# Substitutions in an antibody Fv directed at archaeal Gar1

The binder, an antibody Fv, covers a surface of strands, adjoining loops and a short helix, where exposed hydrophobic side chains lie among polar groups. This surface belongs to the H/ACA RNA-protein complex protein Gar1 from a Methanomicrobia archaeon. All structures and binding effects described here are computed predictions, not measurements.

Target sequence: MATKGKRLGTVLHVLNDQVIVRSGKLNIKRVLNATVVTAEKQQIGTVYDVFGPVGHPYVSIKVFASVKREELPQMTVFLR

Starting Fv: VH: QVHLQQSGAELMKPGASVKISCKATGYLFNTFDLEWVKQRPGHGLEWLGEIIMVFQTMHYNEKFKGKATFTTDTSSNTAYMQLSSLTSEDSAVYYCSRLSMLREVYYWGQGTSVTVSS VL: DIVMTQATPSIPVTPGESVSISCRSNKSSSDDEGDQERYWFLQRPGQSPRLLIFRDSNRASGVPDRFSGSGSGTAFTLRISRVEAADVGIYFCLQYYDDPSTFGAGTKLELK

The predicted pose of the binder on its target:
Amino acid sequence: MATKGKRLGTVLHVLNDQVIVRSGKLNIKRVLNATVVTAEKQQIGTVYDVFGPVGHPYVSIKVFASVKREELPQMTVFLR
Amino acid sequence: QVHLQQSGAELMKPGASVKISCKATGYLFNTFDLEWVKQRPGHGLEWLGEIIMVFQTMHYNEKFKGKATFTTDTSSNTAYMQLSSLTSEDSAVYYCSRLSMLREVYYWGQGTSVTVSS
Amino acid sequence: DIVMTQATPSIPVTPGESVSISCRSNKSSSDDEGDQERYWFLQRPGQSPRLLIFRDSNRASGVPDRFSGSGSGTAFTLRISRVEAADVGIYFCLQYYDDPSTFGAGTKLELK
């Protein structure tokens, strides 16, 4: 059963081939190997790591080479 | 291959301040933060807080706000912790550590002993 | 703050025995299904802590399968089958689902 993607958070920063998203509290198991999408359901990459405060963690996403990662800051992204 | 190298032991007088360091080396990319942990015999381990290196922001355990101050030098991948107004309760081994790889790997420095004499 | 209680400060064991080390929290992770963000560490004499178990029941890389973890509600248990001399040290639990993260006081495992 496919459901609407859960909001992951807002892209804050581009760092090399990754973007960093500020997230709310998350279940780490649900982000393992997760694909991240825009509101328009464009796939942008996969979750790479989770760090920072447990209540408001940061999520790094390894961005697919075809995606213009410099356009992603301030966009809201979702778990597919 | 990640390695956390801490500065050496410190013998300090009450009322002084001390600054200890933790240098990260190895295949660290992009996302980098460090935690600080205090260990006193009989008191277990206490999480002091973390430095989020990429943003140079600090997140303190409220219990240690004002006692511990974190700073960073991102160009050398080095984190610092300063302890102020030292008392005997600050005598401990202090570790830097990093929970990484989707919270499946936990790196630890070798520890820095701080001894506050009378 | 979440209080992590390891009620037993020391456990003497004979090599080859099985042992369980318990940890209880005064509050579990809210509404999370399955394993919670709870961890076990071993600190051998003179060494830094080493991760054994992450998220209740998952063995860290390089940890023998005689180590296993489980959790239910506020209870969180490490089981060690066939204890060896290398298992001597202090075992700490940690919760990483609430801020600040907190450790138990430790349980020392000693060979007779």
């Amino acid at each position: 059963m496919a459901t609407k993607g859960k909001r992951l958070g807002t892209v804050l920063h581009v760092l090399n081939d990754q973007v960093i998203v500020r997230s709310g509290k998350l279940n780490i198991k649900r982000v393992l190997n997760a694909t991240v999408v825009t509101a328009e359901k464009q796939q942008i990459g996969t979750v790479y790591d989770v760090f920072g405060p447990v209540g408001h963690p940061y999520v790094s996403i390894k961005v697919f080479a075809s995606v213009k990662r410099e356009e992603l800051p301030q966009m809201t992204v979702f778990l597919r | 291959q990640v390695h956390l190298q801490q500065s050496g032991a410190e013998l300090m007088k009450p009322g002084a301040s001390v600054k200890i360091s933790c240098k990260a080396t190895g295949y660290l990319f992009n996302t980098f933060d460090l935690e600080w942990v205090k260990q006193r015999p009989g008191h277990g381990l206490e999480w002091l807080g973390e430095i989020i290196m990429v943003f140079q922001t600090m997140h303190y355990n409220e219990k240690f706000k004002g006692k511990a101050t974190f700073t960073t030098d991102t160009s050398s991948n080095t984190a610092y912790m300063q302890l102020s107004s030292l008392t005997s309760e600050d005598s401990a081994v202090y570790y830097c550590s990093r929970l990484s790889m989707l919270r499946e790997v936990y790196y630890w420095g070798q520890g820095t002993s701080v001894t506050v004499s009378s | 703050d979440i209080v992590m209680t390891q009620a037993t400060p020391s456990i003497p064991v004979t090599p080859g025995e099985s042992v369980s080390i318990s940890c209880r929290s005064n509050k579990s992770s809210s509404d999370d299904e399955g394993d919670q963000e709870r961890y076990w560490f071993l600190q051998r004499p003179g060494q830094s802590p080493r991760l054994l178990i992450f998220r209740d029941s998952n063995r860290a890389s390089g940890v023998p399968d005689r180590f296993s973890g489980s959790g239910s509600g506020t209870a969180f248990t490490l089981r060690i089958s066939r204890v060896e001399a290398a298992d001597v040290g202090i075992y700490f639990c940690l919760q990483y689902y609430d801020d600040p993260s907190t450790f138990g006081a430790g349980t020392k495992l000693e060979l007779k």

Numbering is sequential along each chain. Each trial modifies the current lead, the best design so far, and is compared with it.

## Trial 1: heavy-chain T31D+R103L

Heavy-chain T31D+R103L gives a poorer predicted binder than the starting design, which remains the current lead. In CDR-H1, D31 replaces a marginal contact with a hydrogen bond to target Q18. In CDR-H3, position 103 shifts from target I28 to Y48. Other heavy-chain contacts appear, while light-chain Y97 loses its backbone hydrogen bond to target K25. These changes do not readily explain the decline.

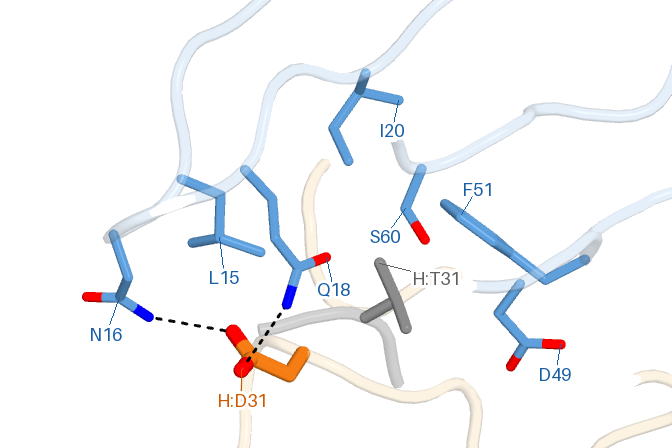
Heavy-chain T31D, with the old side chain in gray, the new one in orange and target residues, including L15, Q18 and F51, in blue. Throughout, dashed lines are the polar contacts of just the one model drawn; some don't hold up in repeat predictions, and the text doesn't count them.

## Trial 2: light-chain D32S+Y96T

Light-chain D32S+Y96T is expected to weaken the complex greatly and is discarded. In the current lead, D32 of CDR-L1 only grazes target N27, whereas Y96 of CDR-L3 rests against target V54. The variant cannot be placed reliably on the target, so its contacts are unknown. Threonine may be too short to replace the aromatic ring, although neither substitution is tested alone.

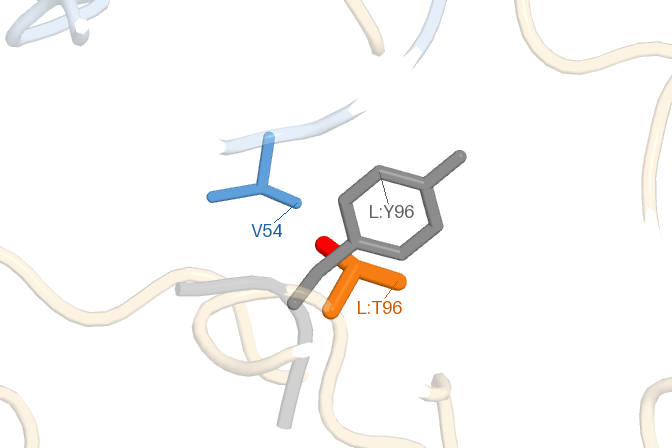
Light-chain Y96T with target V54.

## Trial 3: heavy-chain T31S+M101R

With heavy-chain T31S+M101R, the Fv is expected to bind more tightly, and both substitutions are carried forward. Position 31 stays peripheral, near target L15. In CDR-H3, R101 keeps the backbone hydrogen bond to target D49 and adds packing against V50. Heavy-chain S100 gains a hydrogen bond to target D49, and heavy-chain L102 takes over from R103 against target I28. The benefit may come from a better seating of the whole loop.

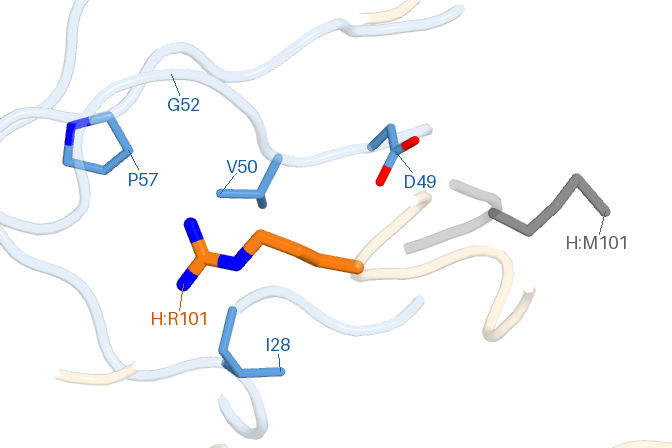
Heavy-chain M101R, with the old binder superimposed on the new pose, beside target I28, D49 and V50.

## Trial 4: heavy-chain S31L+E104F

The binder is altered by heavy-chain S31L+E104F, and its predicted grip stays about the same. Both positions move from glancing contact to hydrophobic packing, L31 against target L15 and F104, in CDR-H3, against target L32. Light-chain R55, however, loses contact with target I28, which may offset the gains. The pair is not retained.

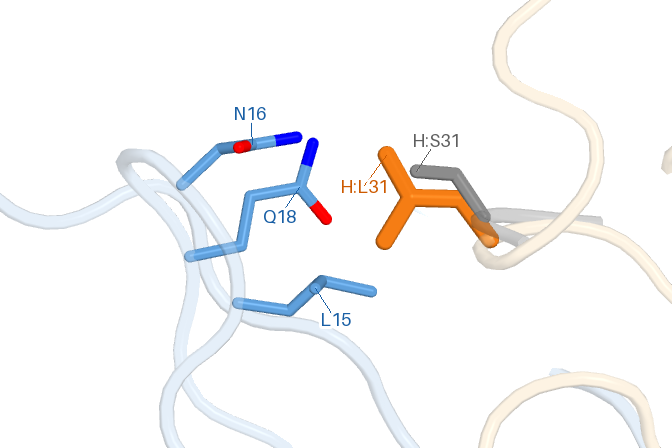
Heavy-chain S31L with target L15, N16 and Q18.

## Trial 5: heavy-chain R101W+L102A

When introduced into the current lead, heavy-chain R101W+L102A severely impairs predicted binding and is rejected. Both positions keep their backbone hydrogen bonds to target D49, and W101 engages target Y48. However, L102 spans target I28, Y48, D49 and V50, whereas alanine lies only against L32. Heavy-chain S100 and R103 also lose their hydrogen bonds to this strand. Removing the leucine plausibly leaves the loop poorly anchored, despite a new salt bridge between light-chain E33 and target R30.

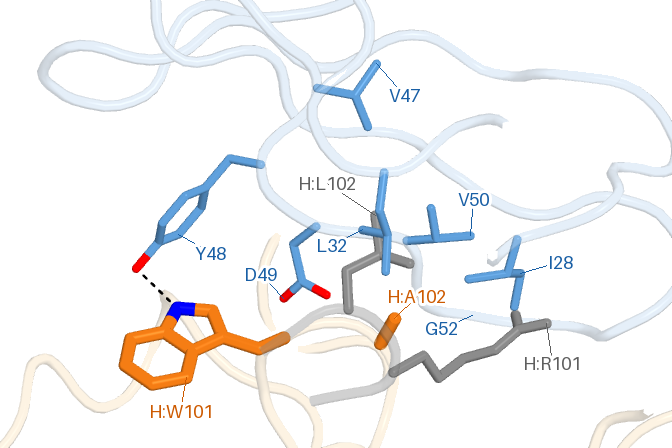
Heavy-chain R101W+L102A with target I28, L32, Y48, D49 and V50.

## Trial 6: heavy-chain D33S

Once heavy-chain D33S is introduced, binding is expected to increase, and the variant becomes the current lead. This CDR-H1 position stays against target F51 but gives up its hydrogen bond to the G52 backbone. Light-chain D99 now meets target P53 and V54 and hydrogen-bonds to the V54 backbone, while CDR-H2 loses some packing. A small neutral residue may be easier to bury beside a phenyl ring than a carboxylate is.

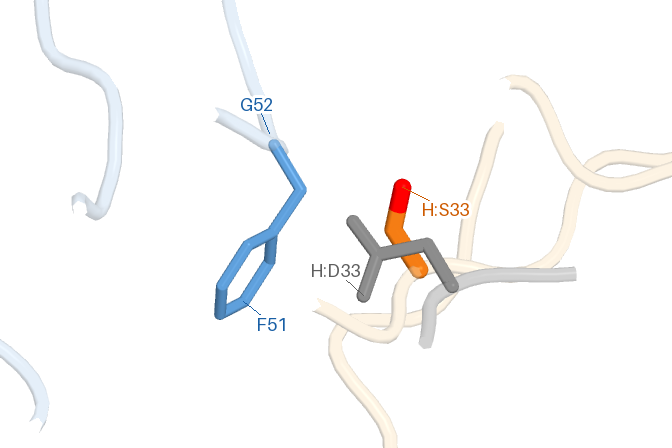
Heavy-chain D33S with target F51 and G52.

## Trial 7: heavy-chain N30L+F32Y

Heavy-chain N30L+F32Y yields a better predicted binder, and both CDR-H1 substitutions are kept. Where asparagine only brushes target L15, leucine settles against it, joined by heavy-chain V54. F32 makes scant contact with target F51, whereas Y32 lies against target D49 and hydrogen-bonds to it. Each change appears to suit its partner, pairing leucine with leucine and a hydroxyl with an aspartate, but their contributions cannot be separated.

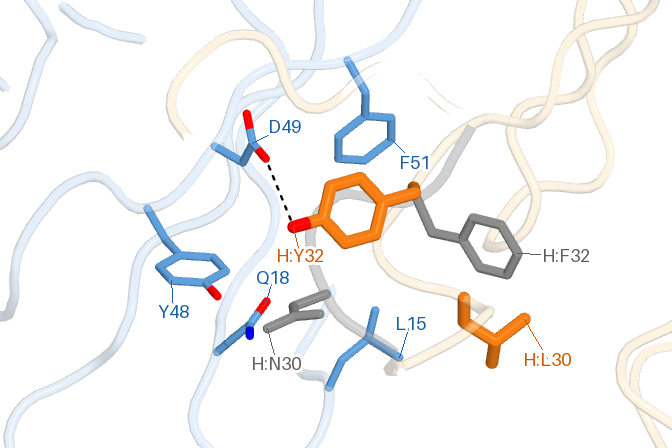
Heavy-chain N30L+F32Y with target L15, D49 and F51.

## Trial 8: heavy-chain I52V+S100G

Heavy-chain I52V+S100G is expected to weaken the complex and is not adopted. In CDR-H2, valine preserves the isoleucine's contacts with target F51 and Y58. Glycine removes the hydrogen bond from position 100 to target D49. Heavy-chain Y32 and L30 also disengage from target D49 and L15, respectively, although heavy-chain R101 gains contacts. Losing the serine hydroxyl and adding backbone flexibility may unsettle the neighbouring loops.

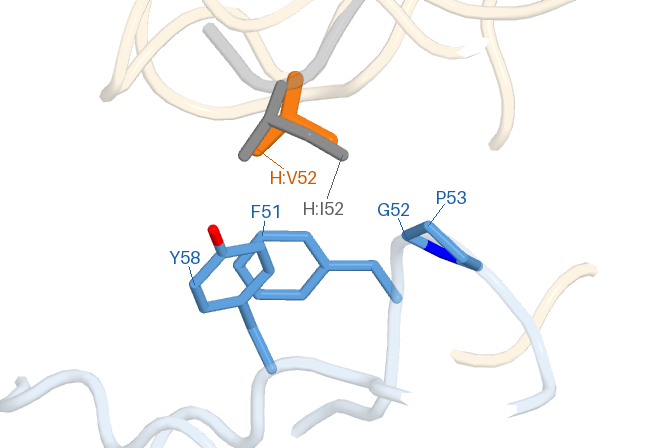
Heavy-chain I52V with target F51, G52, P53 and Y58.

## Trial 9: heavy-chain I52V+T57E

With heavy-chain I52V+T57E, tighter binding is expected, and the pair enters the current lead. V52 again meets target F51 and Y58. Also in CDR-H2, T57 has no consistent partner, whereas the longer glutamate lies along target Y58 and hydrogen-bonds to it. Heavy-chain S33 exchanges packing against target F51 for a hydrogen bond to the G52 backbone. Since trial 8 shares I52V, the accompanying substitutions probably account for the opposite outcomes.

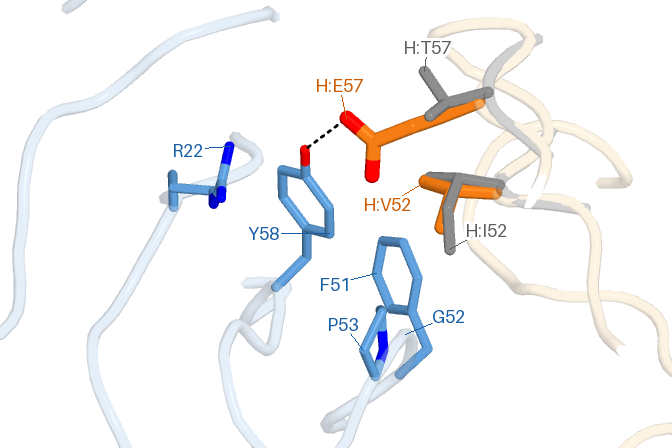
Heavy-chain I52V+T57E with target R22, F51 and Y58.

## Trial 10: heavy-chain R101Q

The binder receives heavy-chain R101Q, which leaves its modelled hold on the target essentially as it is. Glutamine reproduces both the contact with target I28 and the backbone hydrogen bond to D49, suggesting that a positive charge is unnecessary here. The current lead keeps arginine.

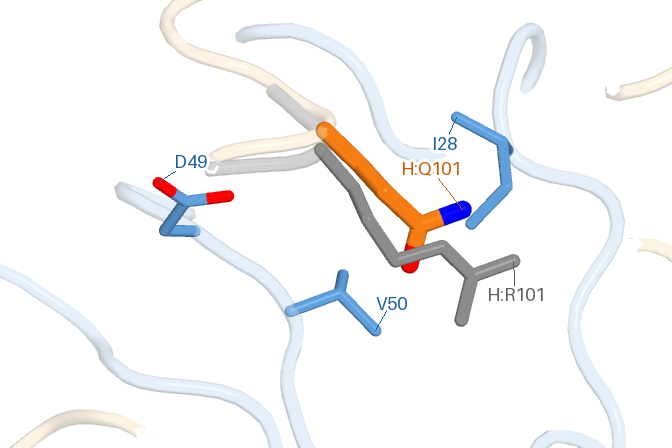
Heavy-chain R101Q with target I28, D49 and V50.

## Trial 11: heavy-chain E50D+F55Y

When placed in CDR-H2, heavy-chain E50D+F55Y sharply reduces predicted binding and is discarded. E50 lies against target G52 and P53, which the shorter aspartate scarcely reaches. F55 covers target L12, H13, I20 and Y58, but tyrosine keeps only L12 and H13, perhaps because its hydroxyl fits poorly in this largely hydrophobic patch. Both substitutions are conservative, yet each removes packing, and either could dominate the loss.

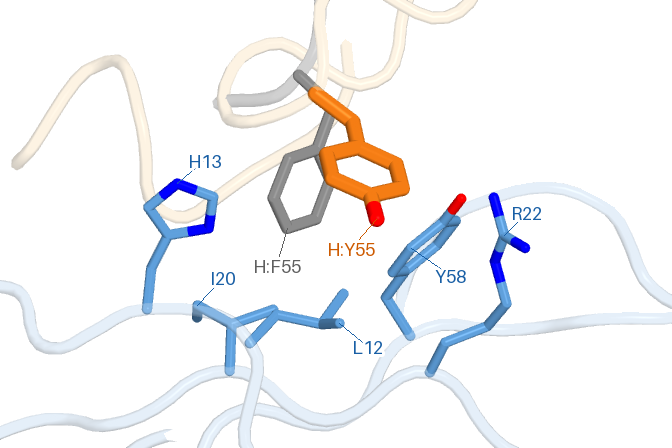
Heavy-chain F55Y with target L12, H13, I20 and Y58.

## Trial 12: heavy-chain S33K

In the heavy-chain S33K variant, binding is expected to fall far below that of the current lead, so serine stays. Lysine rests against target F51 but forfeits the hydrogen bond to the G52 backbone. Heavy-chain Y32 also loses its hydrogen bond to target D49, while light-chain D35 gains contact with target K29. Together with trial 6, this suggests a confined site that accommodates larger, charged residues poorly.

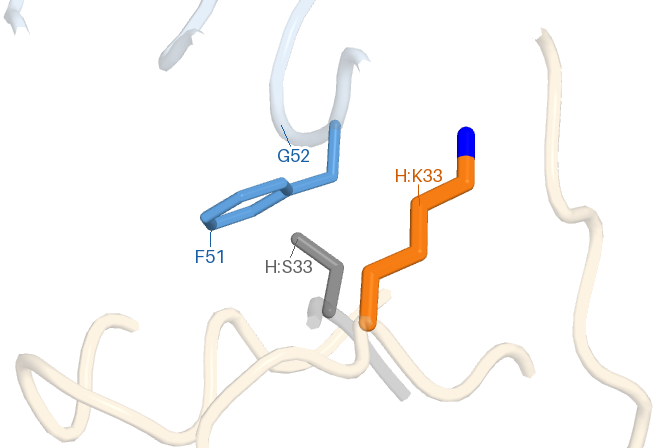
Heavy-chain S33K with target F51 and G52.

## Trial 13: light-chain E33G

Light-chain E33G is predicted to be on par with the current lead and is not carried forward. This CDR-L1 position loses its hydrogen bond to target N27, and heavy-chain R101 loses contact with target I28. The hydrogen bond apparently contributes little, as is common where water can replace a polar partner.

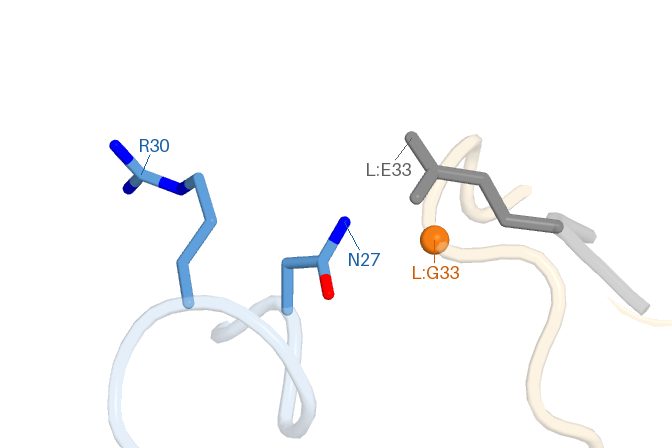
Light-chain E33G with target N27 and R30.

## Trial 14: light-chain E33Y

Light-chain E33Y is expected to leave the strength of the complex about unchanged, and glutamate is retained. Tyrosine trades the hydrogen bond to target N27 for packing against R30. Similar outcomes with glutamate, glycine and tyrosine point to a position tolerant of both size and charge.

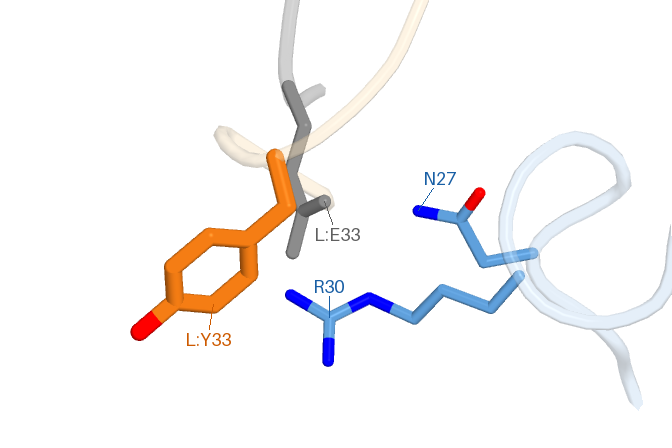
Light-chain E33Y with target N27 and R30.

## Trial 15: light-chain Y97I

With light-chain Y97I, the Fv is expected to bind about as tightly as the current lead, which stands. Both side chains at this CDR-L3 position merely skim target K25 and V54, so the aromatic ring appears to add little to the interface.

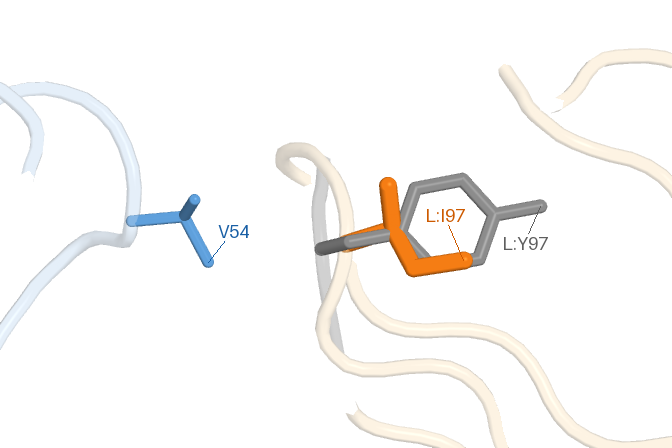
Light-chain Y97I with target V54.

## Trial 16: heavy-chain F55W + light-chain Y96L

The binder is altered by heavy-chain F55W + light-chain Y96L. Its predicted grip loosens, and neither substitution is kept. Tryptophan makes no stable contact in place of the phenylalanine's packing against target L12, H13, I20 and Y58, and heavy-chain E57 no longer lies along target Y58. Light-chain L96 hardly reaches target V54. The indole may be too bulky and the leucine too short, although the pairing leaves their separate effects unresolved.

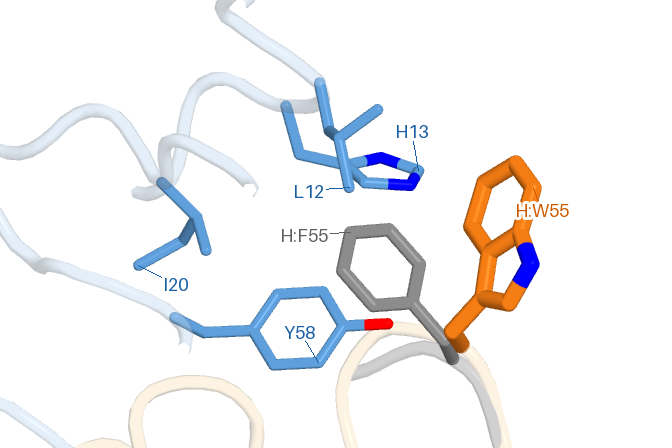
Heavy-chain F55W with target L12, H13, I20 and Y58.

## Final design: heavy-chain N30L+T31S+F32Y+D33S+I52V+T57E+M101R

The best design overall is that of trial 9, which includes the substitutions from trials 3, 6 and 7 and leaves the light chain unchanged. It is predicted to bind far better than the starting Fv, and its interface is modelled with confidence.

Final Fv: VH: QVHLQQSGAELMKPGASVKISCKATGYLFLSYSLEWVKQRPGHGLEWLGEIVMVFQEMHYNEKFKGKATFTTDTSSNTAYMQLSSLTSEDSAVYYCSRLSRLREVYYWGQGTSVTVSS VL: DIVMTQATPSIPVTPGESVSISCRSNKSSSDDEGDQERYWFLQRPGQSPRLLIFRDSNRASGVPDRFSGSGSGTAFTLRISRVEAADVGIYFCLQYYDDPSTFGAGTKLELK

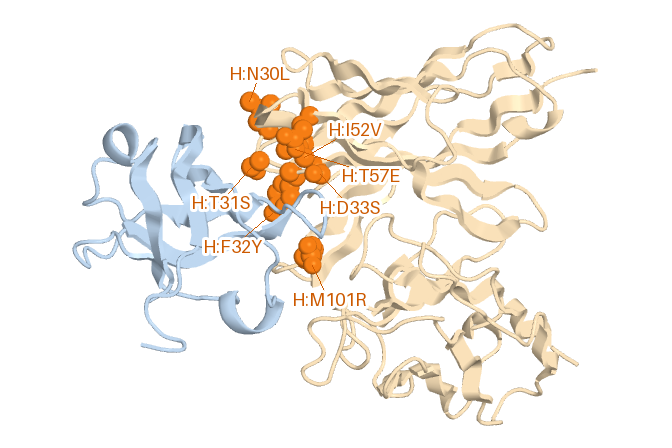
The whole final complex, with the target in pale blue, the binder in pale orange and side chains that differ from the start as orange spheres.

## What Gar1 wants from a binder

The predictions favor hydrophobic packing, mainly from the heavy chain, bordered by hydrogen bonds. Heavy-chain L102 lies between target I28, V31 and L32 and the Y48 to V50 strand, where a substantial aliphatic side chain appears to be needed. Heavy-chain F55 and V52 suit the patch around target I20, F51 and Y58, while heavy-chain L28, L30 and V54 surround target L15.

Among polar groups, the favored designs direct heavy-chain Y32, S100 and the CDR-H3 backbone toward target D49. They also place a small, neutral serine at heavy-chain 33, and glutamates at heavy-chain 50 and 57 that reach target P53 and Y58, respectively. Light-chain Y96 and D99 hold the target loop around V54.

The predictions argue against aspartate and especially lysine at heavy-chain 33. On the evidence of paired substitutions only, they also disfavor shortening heavy-chain E50, S100 or L102, enlarging heavy-chain F55, or removing the ring of light-chain Y96. Light-chain 33 and 97 tolerate the replacements tried, and heavy-chain 101 accepts glutamine for arginine, but none of these changes improves predicted binding.